The target is chorismate mutase from Methanococcaceae.

Target sequence: MSSKKRLQTVRNSINEIDEQIIELMAKRTQLAPEIAKLKFSLDMDILDSSREKDVYAKTREISEKYGFDSEIAVKVMKILIEQNKELQIKQFEKLKSENTSTKSNIKSE

Starting minibinder: SMSEEEEERRKREMLRVMRKLEELLDKVERSEDPVEELMELIRRYLLRLLSNFVYDEEERKVVKRLSNRAYDVFGDFERRQEAKQ

The predicted pose of the binder on its target:
């Protein structure tokens, strides 16, 4: 009814949306070590340029569907992808330390 | 929209990052007991290499080789740190 009461209602809605955004970003980020484990077992590189292009194309498509600025959405995804790569590097470090390469006459690459 | 000047600047920066990472890896591989600060620096340059550039086929082979060297160095360092306990 009053403008102050309407403002508070809008702010409460924003707070709820912010929580959902953070929760989804956390869920997405938690998959990075799992992806790294799979890439390591398949002898794949962390760098996958064709996959990244697909993610950005999908991001633009989804942004247009919802009427959201696609360039802003891509910037957010770039930040998340870089964070995910950092987590994947750390997972590879852990896997490499467990996979002793000093027995090279048994190991094939 | 990307100018030829911007592409050339990007390529020079890519080569600079590659050379620096290689230099750091050489230092660690020659060191008997590398320090954690050097490892963090390697990790930081590797992340830049994996995040900030688009590569042609030959450049991607270089990135793969440098990445694998870094992972081996990381694994050896972690094993040495465990052995000190």
């Amino acid at each position: 009814m009053s403008s102050k009461k309407r403002l508070q209602t809008v702010r409460n809605s924003i707070n709820e949306i912010d929580e959902q955004i953070i929760e989804l970003m956390a869920k997405r980020t938690q998959l990075a070590p799992e992806i790294a484990k799979l890439k390591f077992s398949l002898d794949m590189d962390i760098l996958d340029s064709s996959r990244e292009k697909d993610v950005y194309a999908k991001t633009r498509e989804i942004s247009e569907k919802y009427g959201f600025d696609s360039e802003i959405a891509v910037k957010v995804m770039k930040i998340l992808i870089e964070q995910n790569k950092e987590l994947q590097i750390k997972q590879f470090e852990k896997l490499k330390s467990e996979n002793t390469s000093t027995k090279s006459n048994i190991k094939s690459e | 929209s990307m100018s030829e000047e911007e592409e050339e600047r990007r390529k020079r920066e890519m080569l600079r990052v590659m050379r620096k990472l290689e230099e750091l890896l050489d230092k660690v591989e020659r060191s008997e007991d590398p320090v954690e600060e050097l490892m963090e620096l390697i990790r930081r340059y590797l992340l830049r290499l994996l995040s900030n550039f688009v590569y042609d086929e030959e450049e991607r082979k270089v990135v793969k080789r440098l990445s694998n060297r870094a992972y081996d160095v990381f694994g050896d360092f972690e094993r040495r740190q465990e052995a000190k306990q």

All structures and binding outcomes described here are computed, not measured in experiments.

What happens when the starting binder takes L50Y in helix 2, along with Y71F, D72K and G75S in helix 3?

Prediction: The variant is less likely to bind, by the model. Neither it nor the starting design can be placed reliably on the target, so contacts cannot explain the difference. The starting design remains the parent sequence.

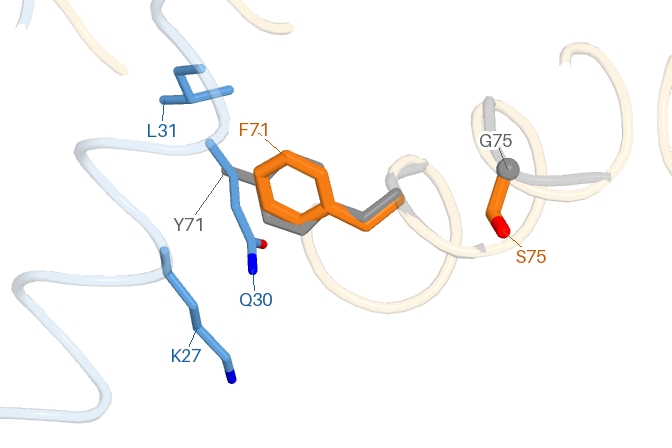
Binder edits Y71F and G75S near target K27, Q30 and L31, with the old binder laid onto the new pose; old side chains are gray, new ones orange and target residues blue. Dashes in these pictures mark polar contacts in a single prediction; the discussion ignores those that don't recur across predictions.

What does E78L, a swap of glutamate for leucine in helix 3, do alone?

Prediction: It is predicted to improve binding, and it enters the parent sequence. The binder now has a defined position, with L78 resting against target E93 and S97. Leucine probably helps by offering a nonpolar surface where glutamate would bring a negative charge near target E93.

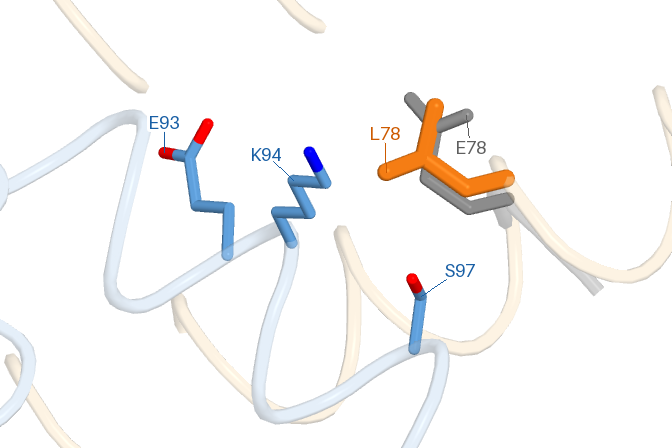
Binder edit E78L with target E93, K94 and S97.

How does the binder respond to F74L and D76E in the same helix?

Prediction: Predicted affinity is much higher, and both edits are carried forward. Binder L74 lies against target E93, as the phenylalanine does, while E76 grazes target T100 where the aspartate has no lasting partner. Binder L78 also reaches target K94, although binder S51, K64 and R79 lose contacts with target E82, D45 and the K96 backbone, respectively. The smaller leucine may let the helix settle better, but neither edit is tested alone.

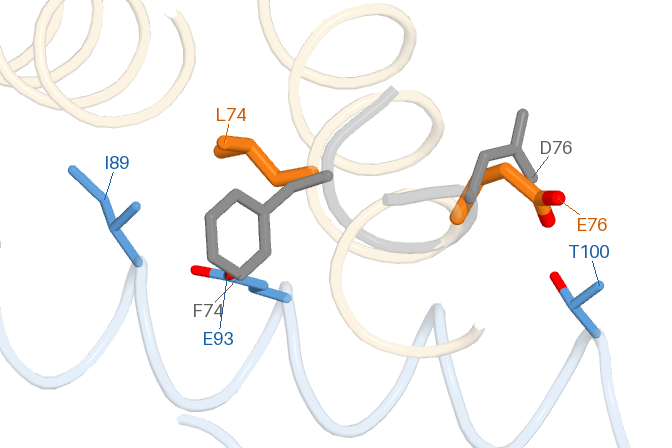
Binder edits F74L and D76E with target I89, E93 and T100.

What if L46P in helix 2 is combined with D72Y, R79E and E82H in helix 3?

Prediction: The modelled interaction gets much weaker, and the binder's placement becomes uncertain. In the parent sequence, L46 meets target I89, D72 forms a salt bridge with target K96, R79 lies against target T100, and binder E82 brushes target S97. Proline tends to disrupt helices and tyrosine cannot keep the salt bridge, so either could contribute.

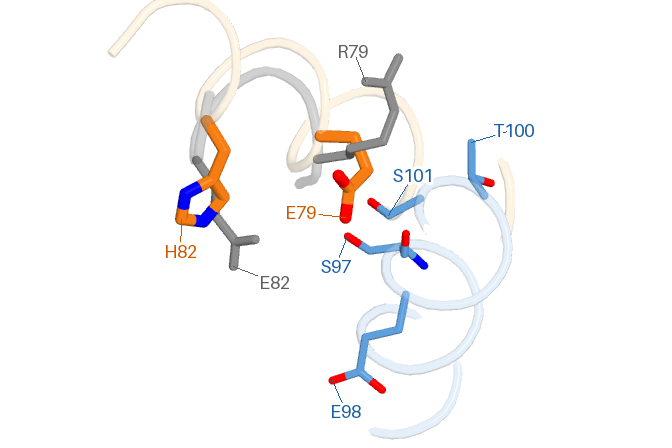
Binder edits R79E and E82H, laid onto the earlier pose, with target S97, E98, T100 and S101.

How does an aromatic ring compare with leucine in L78F?

Prediction: This edit is predicted to impair binding severely. Phenylalanine touches the same target residues, E93, K94 and S97, and binder K64 even gains a contact with target D45. The contacts do not explain the loss, though a broad, rigid ring may fit here less well than leucine.

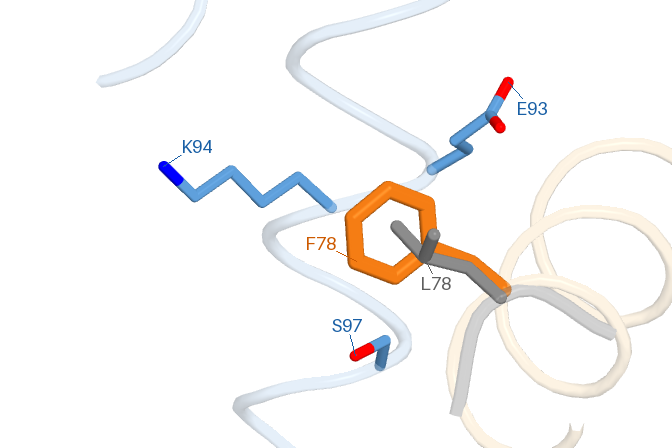
Binder edit L78F with target E93, K94 and S97.

What comes of L46A and L47R in helix 2, together with Y71R and L78P in helix 3?

Prediction: By the model, this variant is far less likely to bind, and no dependable pose emerges. In the parent sequence, L46 and L47 both meet target I89, with binder L47 extending along target E82, K85 and E86. Binder Y71 sits against target I46, F92 and K96, and binder L78 against target E93, K94 and S97. Shrinking or charging these side chains and putting proline in a helix plausibly undoes much of that packing, but the effects cannot be separated.

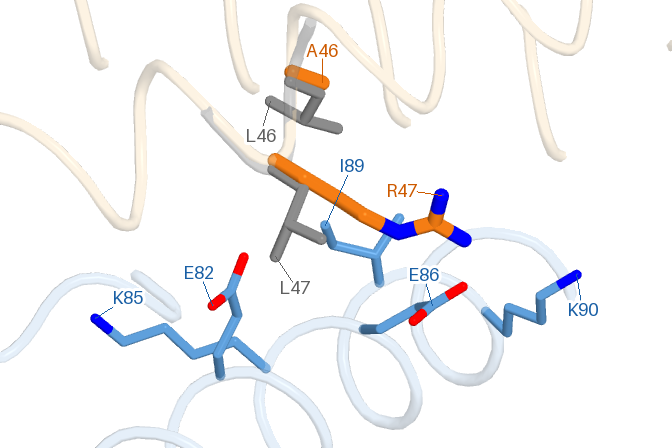
Binder edits L47R and L46A, laid onto the earlier pose, with target E82, K85, E86, I89 and K90.

What about edits across all three helices: E7R, S51T, R60H and L78R?

Prediction: Predicted affinity is far lower. Binder position 7 still has no steady partner, T51 rests on target E82 where serine only skims E82 and K85, and H60 keeps the contact with target L47. Binder R78 retains leucine's neighbours, and new contacts appear elsewhere, including a hydrogen bond from binder R79 to target T100. These changes offer no clear cause, although a positive charge beside target K94 is one suspect.

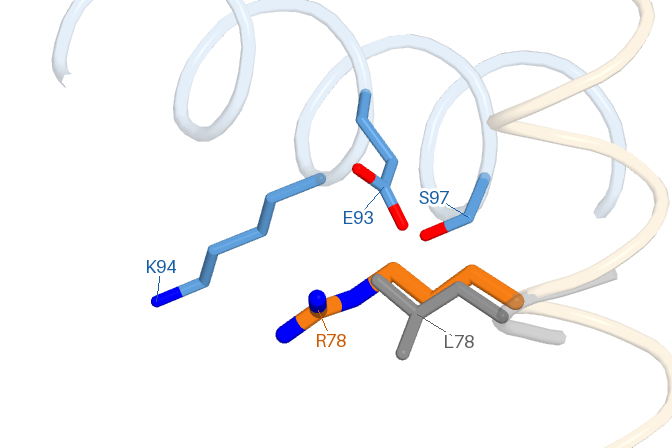
Binder edit L78R with target E93, K94 and S97.

What happens if L78E restores the starting residue?

Prediction: The modelled interaction becomes much weaker. Glutamate still touches target S97, but it gives up leucine's packing against target E93 and K94 and sets its negative charge close to E93. Because this edit stands alone, it supports the idea that repulsion and lost packing make an acid unsuitable here.

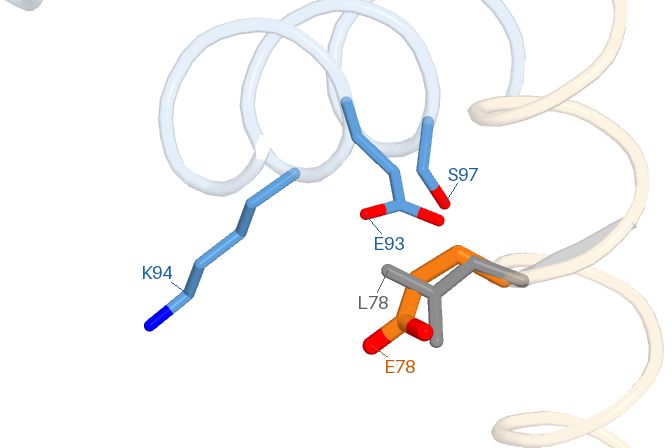
Binder edit L78E with target E93, K94 and S97.

Where do R60E, N68R, F77Y and R79H, all in helix 3, take the design?

Prediction: The variant is more likely to bind, by the model, and becomes the parent sequence. Binder E60 keeps the contact with target L47 and adds a hydrogen bond to target S49. Where R79 meets only target T100, H79 lies along S97, T100 and S101 and makes a backbone hydrogen bond to S97. Binder R68 newly brushes target D43 and D45, while position 77 still has no steady partner.

Elsewhere, binder S51, V63 and K64 gain packing against target E82, L47 and D45, respectively. Closer engagement at both ends of helix 3 may explain the gain, though no single edit can take the credit.

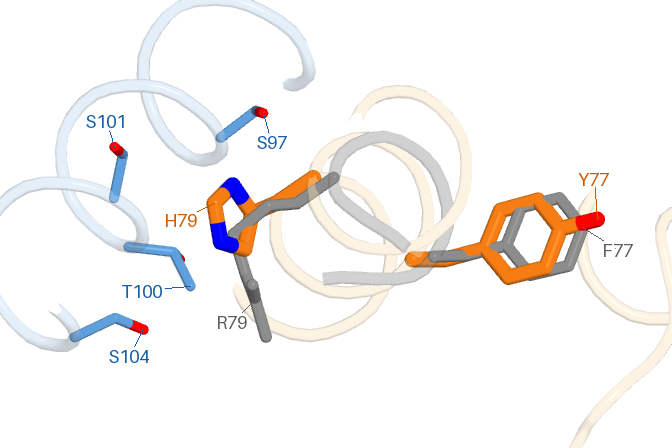
Binder edits R79H and F77Y with target S97, T100, S101 and S104.

What is the effect of a polar amide in helix 3, through L74N?

Prediction: Predicted affinity is much lower. Asparagine stays against target E93 and adds a hydrogen bond to it, while binder R68 gains a salt bridge with target D45. However, binder L78 loses target K94 and S97, and binder Y71 loses its hydrogen bond to target D45. Leucine at 74 may help seat its neighbours in a way that new polar contacts cannot replace.

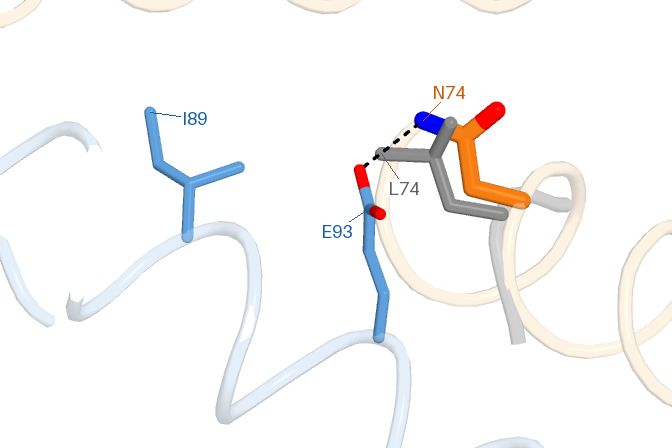
Binder edit L74N with target I89 and E93.

How does the design fare with larger side chains, L50Y in helix 2 and Y71W in helix 3?

Prediction: The pair is predicted to impair binding greatly, leaving the pose unresolved. In the parent sequence, L50 nestles among target I46, L47 and I89 and makes a backbone hydrogen bond to target K85. Binder Y71 hydrogen-bonds to target D45 and lies against D45, I46, F92 and K96. Extra bulk may crowd these sites, and tryptophan also lacks tyrosine's hydroxyl.

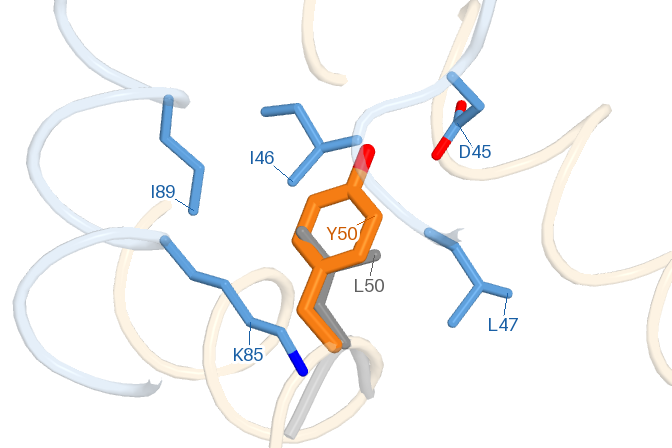
Binder edit L50Y, laid onto the earlier pose, with target D45, I46, L47, K85 and I89.

And if two helix 2 leucines become phenylalanines, as L47F and L50F?

Prediction: The model makes binding far less likely and cannot settle on a placement. In the parent sequence, these leucines share target I89, with binder L47 also spanning target E82, K85 and E86, and binder L50 reaching target I46 and L47. Both replacements are hydrophobic, which suggests a problem of size or shape at one or both positions.

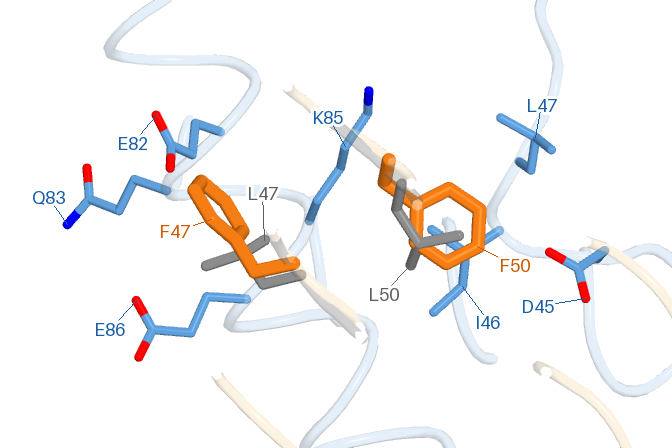
Binder edits L50F and L47F, laid onto the earlier pose, with target D45, I46, L47, E82, Q83, K85 and E86.

What does L50Y do by itself?

Prediction: The modelled interaction gets weaker. Tyrosine preserves leucine's contacts with target I46, L47, I89 and K85, and binder Y71 gains target I89. Yet binder L47 loses target E82, and the hydrogen bonds from binder E60 to target S49 and binder Y71 to target D45 disappear. The ring seems to be accommodated at the expense of the surrounding interface.

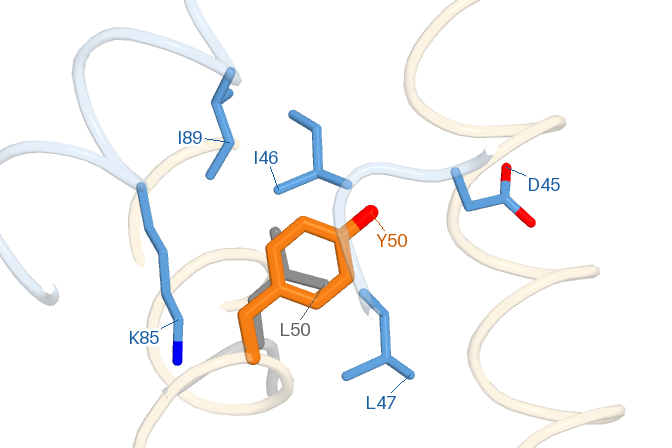
Binder edit L50Y with target D45, I46, L47, K85 and I89.

What follows when E60I and K64Y replace two charged residues early in helix 3?

Prediction: Predicted affinity is far lower, with no reliable pose. In the parent sequence, both residues touch target L47, while E60 hydrogen-bonds to target S49 and K64 lies against target D45. Isoleucine's side chain cannot make that bond, and tyrosine removes a positive charge near an aspartate, so either edit may matter.

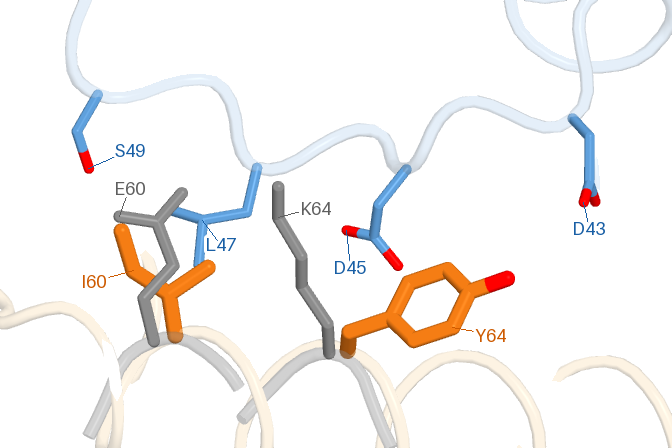
Binder edits E60I and K64Y, laid onto the earlier pose, with target D43, D45, L47 and S49.

How does a loop edit, Y55L, combine with the helix 3 reversion H79R?

Prediction: Together they are predicted to impair binding sharply, and the binder's position is left in doubt. In the parent sequence, Y55 leans on target L47 and H79 engages target S97, T100 and S101. An earlier parent sequence holds a defined pose with R79, so losing the loop's ring may matter, but this variant does not isolate it.

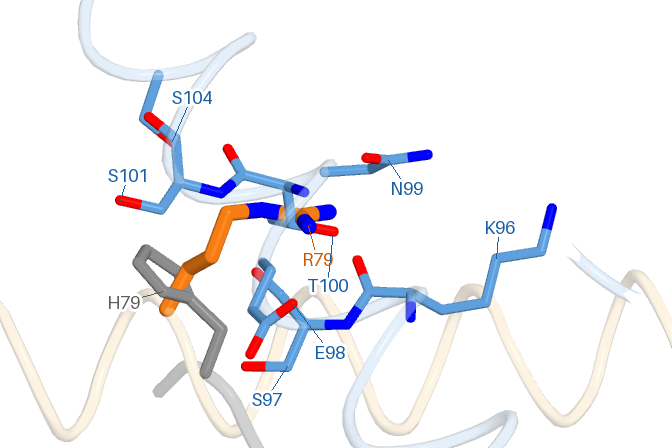
Binder edit H79R, laid onto the earlier pose, with nearby target residues including K96, S97, T100 and S101.

What if L50G puts the smallest residue into helix 2?

Prediction: The variant is much less likely to bind, by the model, and has no trustworthy pose. Glycine has no side chain to take leucine's place among target I46, L47 and I89, and it may also loosen the helix. Taken with L50Y, this suggests that the site prefers a medium-sized nonpolar residue.

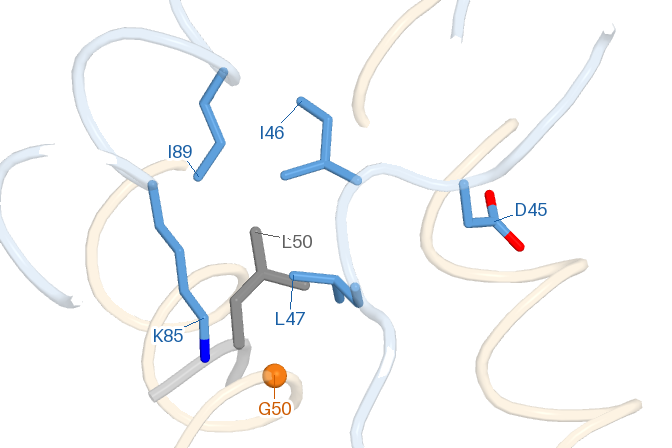
Binder edit L50G with target D45, I46, L47, K85 and I89.

How does tyrosine behave one turn earlier in that helix, as L47Y?

Prediction: The modelled interaction is much weaker. Tyrosine keeps leucine's contacts with target E82 and E86 but loses K85 and I89. Binder Y71 also loses its hydrogen bond to target D45, although binder R68 gains a salt bridge there. Leucine's branched shape probably fits better against target I89 and the nonpolar stem of K85.

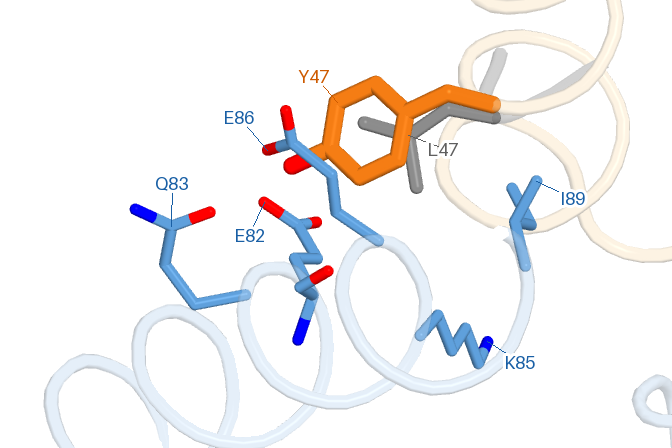
Binder edit L47Y with target E82, Q83, K85, E86 and I89.

The best design overall carries R60E, N68R, F74L, D76E, F77Y, E78L and R79H. Its interface is modelled with confidence, and its predicted affinity is far higher than that of the starting design.

Final sequence: SMSEEEEERRKREMLRVMRKLEELLDKVERSEDPVEELMELIRRYLLRLLSNFVYDEEEEKVVKRLSRRAYDVLGEYLHRQEAKQ

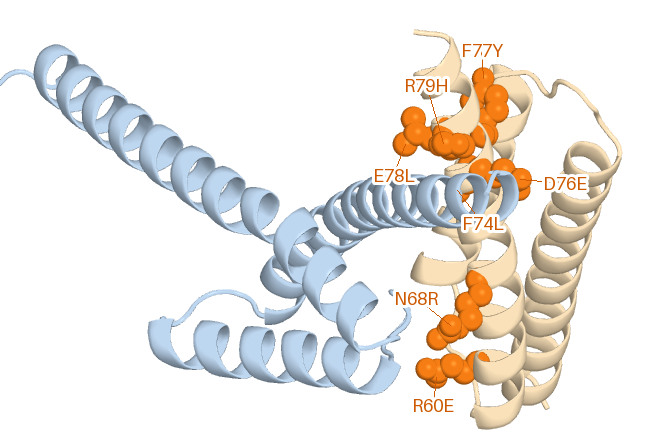
The final complex, with the target pale blue, the binder pale orange and side chains that differ from the start shown as orange spheres.

The predictions favor a binder that presents leucines from helices 2 and 3. On helix 2, L46, L47 and L50 gather around target I89, and L50 also reaches target I46 and L47. On helix 3, L74 and L78 lie against target E93, showing that even a charged residue offers a surface for nonpolar packing. Binder Y55 and V63 help cover target L47, while binder Y71 combines a ring against target I46 and F92 with a hydrogen bond to D45.

Around this core, the favored design pairs binder E60 with target S49, K64 with target D45, and H79 with target S97, T100 and S101. Salt bridges join binder D72 to target K96 and binder R43 to target E93, although R43 also sits near the like charge of target K90. None of these polar positions is tested alone, so their requirements are less certain.

Single edits give the firmest advice: the predictions favor leucine at binder positions 47, 50, 74 and 78. They disfavor tyrosine at 47, tyrosine or glycine at 50, asparagine at 74, and phenylalanine or glutamate at 78. Proline in the contacting helices also looks risky, though it appears only alongside other edits.